User: The target is a general stress protein from Nitriliruptoria: MSDDARTLDEVLEGERIAMLVTPDQRARPMAILDHEGVRLWFLTNRGAEWVDELATPTPMTVAISDPQDATFVSLTGTARTSSDRALIGRLWSPSLEAWFDGPDDPDVVALEVEVIEGEYWDGPGTGVGRTLRGLAGALTGEGRRTMGEQGDVTT

The starting nanobody binder, numbered sequentially, is: QVQLVESGGGSVQAGGSLRLSCAASGNISDLNIVGWFRQGPGKEREGVASITTRKGVTYYTDSVKGRFTISQDNAKNTIYLQMNSLKPEDTAMYFCAGSEAFSPGWEKEEVYAYWGRGTQVTVSS

Structure prediction before any mutation:
């Protein structure tokens, strides 16, 4: 059982729509455009009020629900925006031309989430989350749940 | 906080026309895409048409191309669906939907965060 724990990259295989939850507890759907290791990337409109008001870095929760394969993910981390045109160009696809003029459009900003903790649920009937393997904050998994730590074992 | 309310549904003979309206109660400029979904009897809900609010780029499912036109009136916070040459297979509950997301897949329900309660369209042969 311990050998079947999944990394973040493994859990996020395929196209995923996430709910991004900001500290004011509001949430919006957003496509994960790329992921590597503990990082997720999105693109968004710099002019949106919620983006303009983000502290950088800001705490962020990323939630994914895919009932089709009974896969659910809860990630906690920090987010920051970036106007780095090389990054935005790597994330860019032609489908985004419906919203923006191109990767050099000044209204396009990247949002990078660095995941610190995460749990996932997969497969029918699992009620207990598994800790993602290989998160940067942690060696976190079961070792972090030692006697002196609280709050992340249930729910 | 955006609330969406549809109107303009009704009954019409095949070949007729209807115009659906979707009024937004919040600031529609906070949304990035708005569109219409429909659910026919015994069917899954499907995307019909969408429009990006910033650039006005439109998308249509194949079965309505050339017959339906989506448009936007920002001054009235309203999205319209003009439905011409209606067919019995267009019979469905039509839902307005909107999102703050920038996501591929205009037809995917999970992209849309805000939904109206729907308006019924019935097309008789």

Advisor: Every structure here is modeled, so each effect on binding is a prediction, not a measurement.

User: The binder's Val111, in CDR3, only grazes target Ile17 and Pro29. Would V111L change predicted binding relative to the starting design?

Advisor: Yes, it strengthens it, and this candidate becomes the reference. Leu111 packs against Ile17, probably because its longer side chain reaches that hydrophobic surface better.

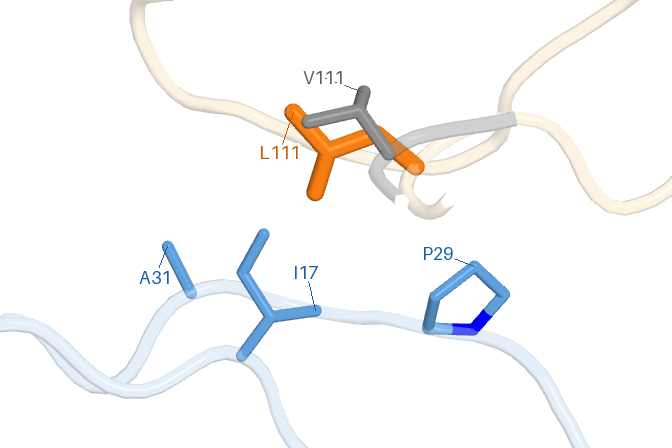
V111L beside target Ile17, Pro29 and Ala31, with the old side chain gray, the new one orange and target residues blue. Only one of the repeated predictions is pictured each time, with dashes for its possible hydrogen bonds; some don't hold up in repeat predictions, and the text doesn't count them.

User: The binder's Pro104, in CDR3, rests on target Ser95. Is the binder predicted to bind better with P104Y?

Advisor: No, worse, so Pro104 stays. The tyrosine leaves Ser95 for target Glu15 and Ile17. Those contacts may not make up for losing proline's restraint on the loop.

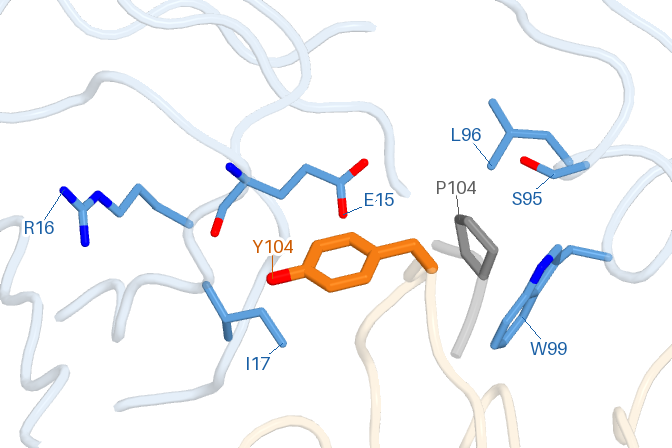
P104Y with target Glu15, Ile17 and Ser95.

User: In CDR2, the binder's Thr52 packs against target Ala98 and Trp99 and hydrogen-bonds to the Ala98 backbone. Does T52V weaken the modeled interaction?

Advisor: Yes, greatly, so Thr52 stays. Valine has a similar shape and keeps both packing contacts, but it has no hydroxyl. The missing hydrogen bond is the likely cause.

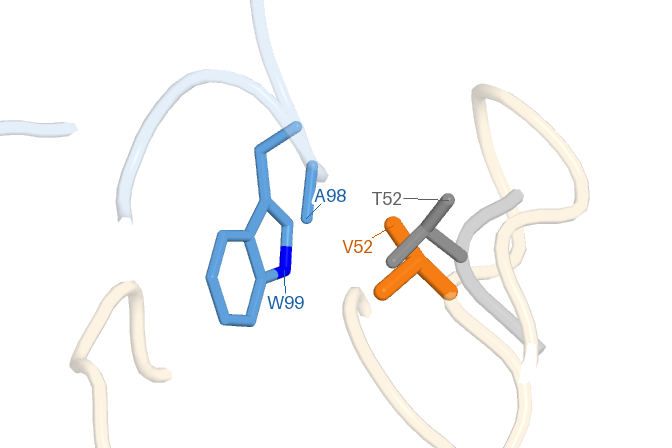
T52V with target Ala98 and Trp99.

User: The binder's Lys55, also in CDR2, lies against target Ala98, Trp99 and Phe100, hydrogen-bonds to the Glu97 backbone and forms a salt bridge with Asp101. Would K55Y alter predicted binding?

Advisor: Yes, it comes out far weaker, and Lys55 is kept. The candidate has no reliable modeled position on the target, so its contacts are unknown. Losing the positive charge beside Asp101 plausibly contributes.

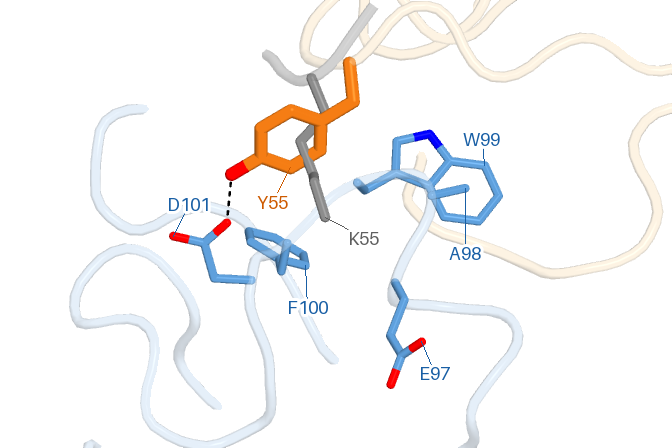
K55Y with target residues Glu97 through Asp101.

User: The binder's Gly105, in CDR3, makes no consistent target contact. Does G105L improve predicted binding?

Advisor: Yes, and it joins the reference. Leu105 packs against target Glu15 and Ile17, while the binder's Asn32 and Arg54 gain hydrogen bonds with Trp99. These additions seem to outweigh two salt bridges lost elsewhere.

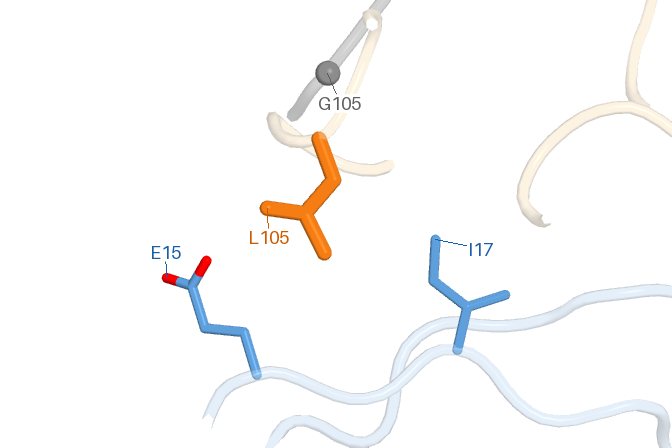
G105L with target Glu15 and Ile17.

User: The binder's Val34, in CDR1, also lacks a steady contact. Does V34M weaken the computed interaction?

Advisor: No, it tightens, so Met34 is carried forward. The methionine makes no steady contact either, but the binder's Asn27 and Asp30 gain hydrogen bonds to target Glu49. The effect may be indirect, through the shape of CDR1.

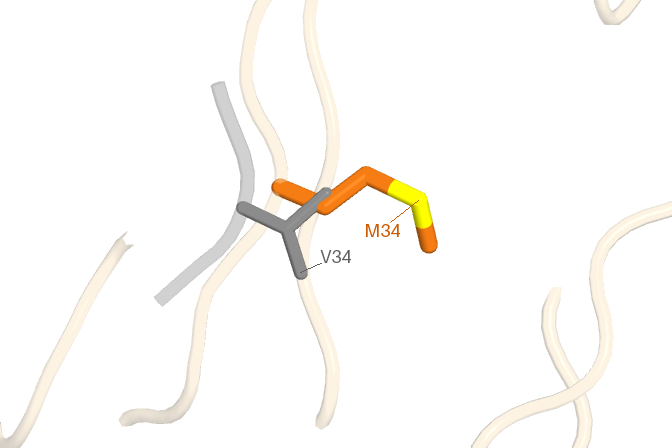
V34M, with no target residue close enough to draw.

User: The binder's Phe102, in CDR3, packs against target Leu43, Thr44, Asn45, Leu96, Trp99 and Phe100. Would F102V be expected to bind any differently from the reference?

Advisor: No, essentially no differently, and the reference stands. Valine loses Asn45 and Leu96 but keeps the rest, while salt bridges form elsewhere. This patch apparently does not require an aromatic ring.

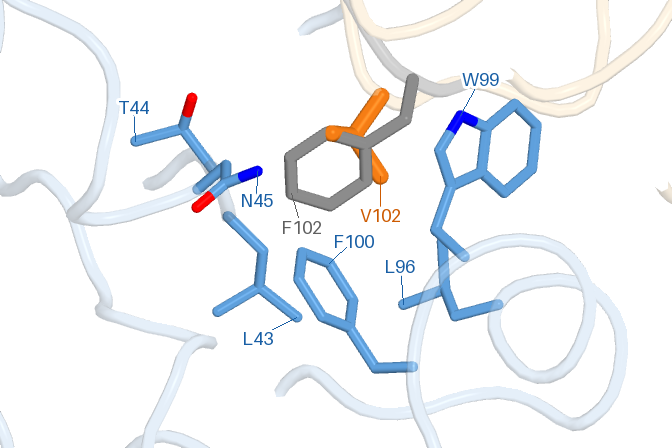
F102V with target Leu43, Thr44, Asn45, Leu96, Trp99 and Phe100.

User: In CDR1, the binder's Asp30 touches target Ala48 and hydrogen-bonds to the backbone of Glu49, close to that residue's negative charge. Is predicted binding better with D30L?

Advisor: No, about the same, so Asp30 remains. Leucine keeps only the Ala48 contact. Relief from charge repulsion may offset the lost hydrogen bonding.

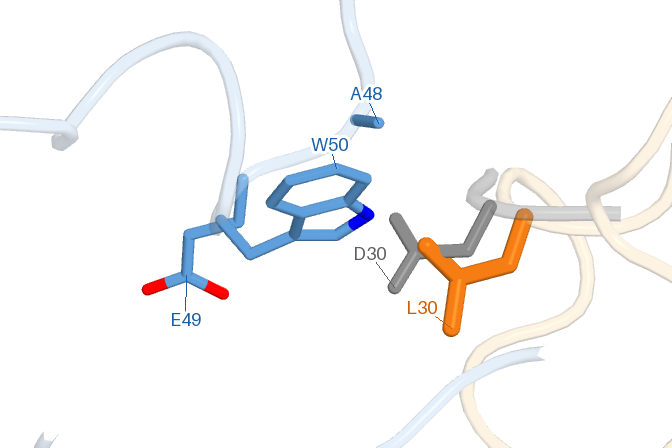
D30L with target Ala48, Glu49 and Trp50.

User: With the binder's Asp30 and Phe102 placed as before and Leu111 against target Ile17, does D30S/F102I/L111I weaken the predicted interaction?

Advisor: Yes, severely, and none is kept. Ser30 loses target Glu49, Ile102 loses Asn45 and Leu96, and Ile111 still meets Ile17. The binder's Asn32 and Arg54 also lose their hydrogen bonds with Trp99. That may matter, but no single substitution can be blamed.

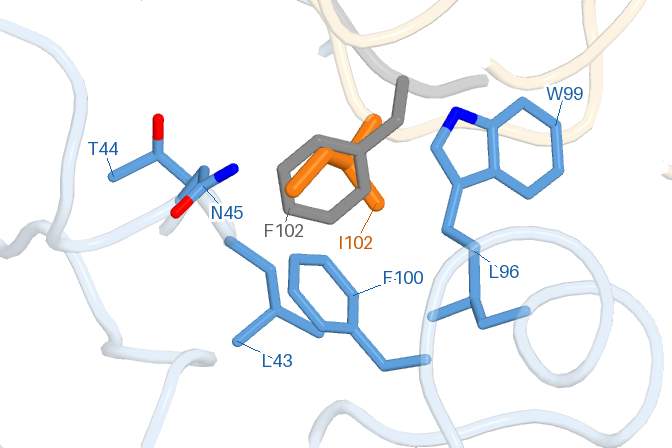
F102I with target Leu43, Thr44, Trp99 and Phe100.

User: The binder's Ser103, in CDR3, just brushes target Ala31 and Trp99. Would S103D change computed binding?

Advisor: Yes, it becomes much weaker, so Ser103 stays. Asp103 gains a salt bridge to target Arg16, but the binder's Leu105 comes off Ile17 and its Asn32 stops packing on Trp99. A charge in this largely nonpolar setting may disturb the surrounding fit.

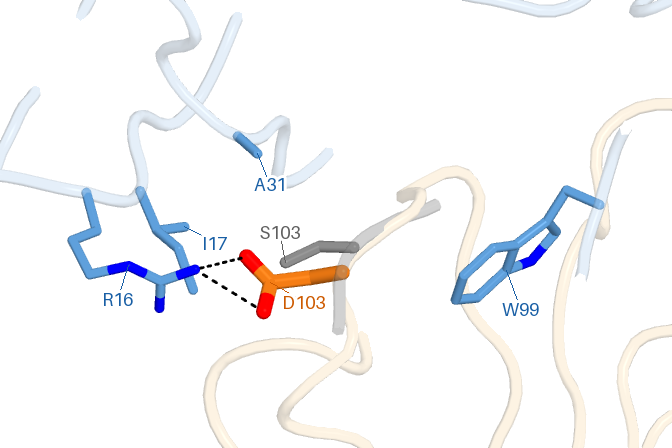
S103D with target Arg16, Ile17, Ala31 and Trp99.

User: The binder's Lys55 pairs with target Asp101, Phe102 covers the patch around Trp99, and Pro104 touches Ser95. Is the binder predicted to do better with K55R/F102L/P104I?

Advisor: No, worse, and the reference is unchanged. Arg55 keeps lysine's contacts and adds a hydrogen bond to the target's Phe100 backbone. Ile104 touches Ser95 and Trp99, while Leu102 loses Leu43, Asn45 and Leu96. Reduced packing or the missing proline could be responsible, but the effects cannot be separated.

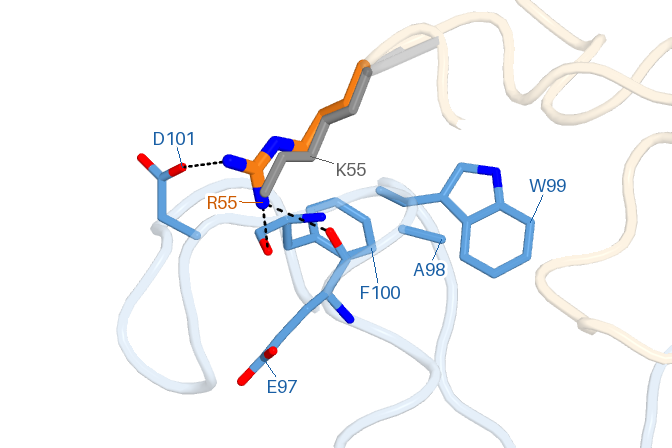
K55R with target residues Glu97 through Asp101.

User: The binder's Ile28, in CDR1, has no steady contact, Phe102 sits on that same patch, and Lys108, in CDR3, touches target Ile17. Does I28V/F102V/K108E weaken the modeled interaction?

Advisor: No, it tightens, and all three enter the reference. Val28 makes no steady contact, Val102 packs against target Thr44, Trp99 and Phe100, and Glu108 forms a salt bridge with Arg16. Since F102V alone is neutral, the new charge pairing is an attractive explanation, though I28V or the combination could also be responsible.

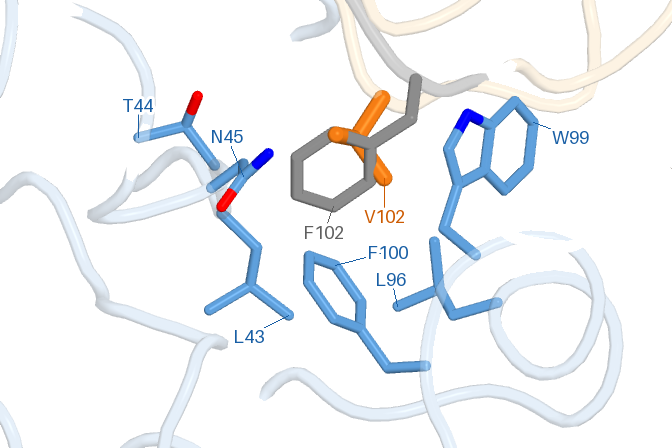
F102V, from I28V/F102V/K108E, with target Thr44, Trp99 and Phe100.

User: The binder's Glu110, in CDR3, makes only glancing contact with target Ile17 and Pro29. Would E110A make a difference to predicted binding?

Advisor: No, essentially none, so Glu110 is retained. Alanine skims the same residues, suggesting that the glutamate contributes little.

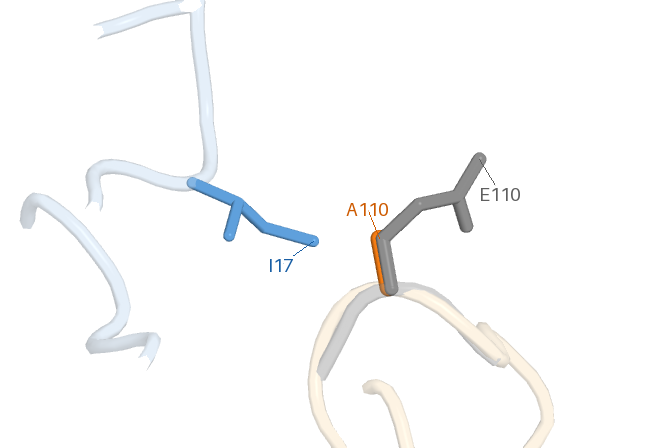
E110A with target Ile17.

User: The binder's Val102 now rests on target Thr44, Trp99 and Phe100. Is binding expected to improve with V102P?

Advisor: No, it is about the same, and Val102 stays. Proline meets the same residues, so a compact nonpolar side chain seems sufficient.

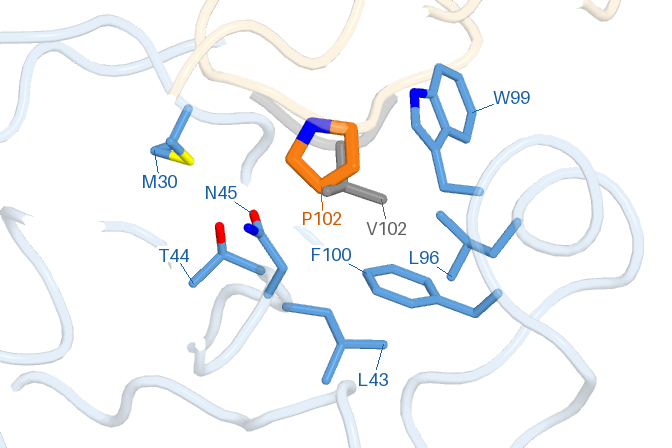
V102P with target Thr44, Trp99 and Phe100.

User: The binder's Asp30 now hydrogen-bonds to the backbone at target Glu49 and Trp50, Val57 in CDR2 touches Ala98, and Leu111 packs against Ile17. Does D30W/V57M/L111Q weaken the predicted interaction?

Advisor: Yes, by a wide margin, so all three are dropped. Trp30 packs against target Arg26, Ala48 and Trp50 without those hydrogen bonds. Met57 still touches Ala98, and polar Gln111 hardly reaches Ile17. Lost hydrogen bonding and hydrophobic packing may both contribute.

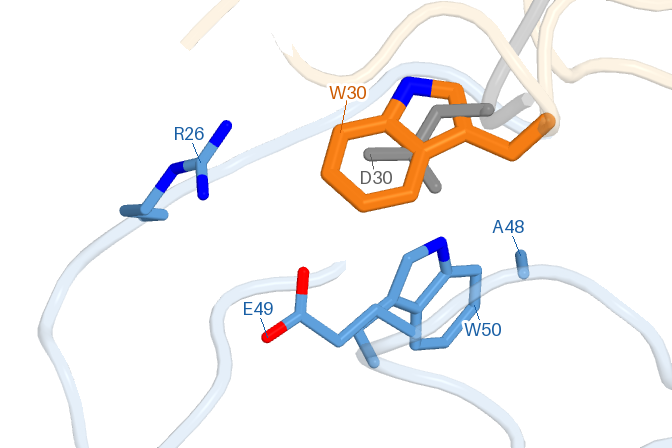
D30W with target Arg26, Ala48, Glu49 and Trp50.

User: The binder's Leu111 still lies against target Ile17. Would reverting it with L111V change predicted binding?

Advisor: Yes, it weakens it, so Leu111 stays. Valine also packs against Ile17 here, though the binder's Pro104 loses target Ser95. As in the first candidate, leucine's extra reach probably gives the better fit.

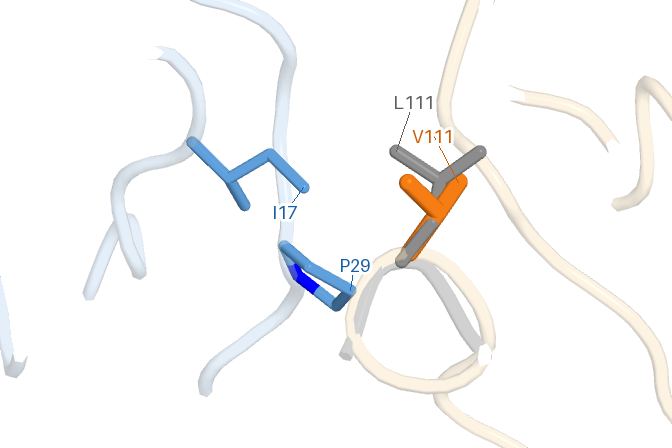
L111V with target Ile17 and Pro29.

User: Which design is best overall, and what does this target want?

Advisor: The best carries I28V/V34M/F102V/G105L/K108E/V111L. It has a confidently modeled interface and is predicted to bind far better than the starting design.

Its sequence is: QVQLVESGGGSVQAGGSLRLSCAASGNVSDLNIMGWFRQGPGKEREGVASITTRKGVTYYTDSVKGRFTISQDNAKNTIYLQMNSLKPEDTAMYFCAGSEAVSPLWEEEELYAYWGRGTQVTVSS

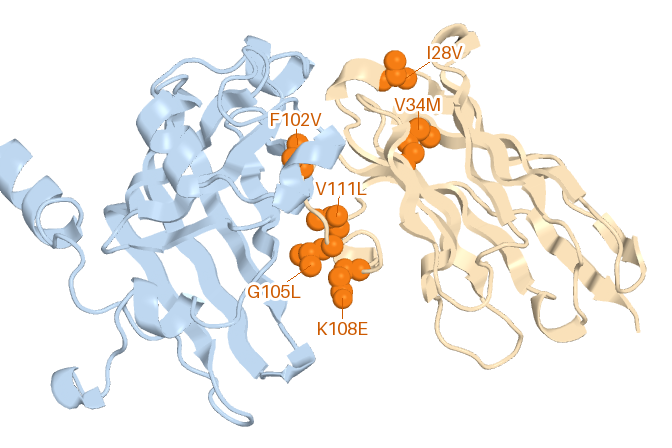
The final complex, with the target pale blue, the binder pale orange and side chains that differ from the start as orange spheres.

The predictions favor a polar grip by CDR2 on the target's stretch from Glu97 to Asp101, with the binder's Thr52 offering a hydroxyl to the backbone and Lys55 a positive charge to Asp101. The binder's Arg54, never substituted, pairs with target Asp105 and Asp107.

In CDR3, they favor leucines at binder positions 105 and 111 against target Ile17, proline at 104, and a nonpolar residue at 102, where phenylalanine, valine and proline each serve. Glu108 opposite target Arg16 belongs to a favorable combination, although its own share is uncertain. In CDR1, Met34 seems to help indirectly, while Asp30 can give way to leucine.

The predictions argue against removing the hydroxyl at binder position 52, placing tyrosine at 55 or 104, putting aspartate at 103, and shortening Leu111 to valine. A new salt bridge or extra packing is not enough if it displaces contacts that already fit.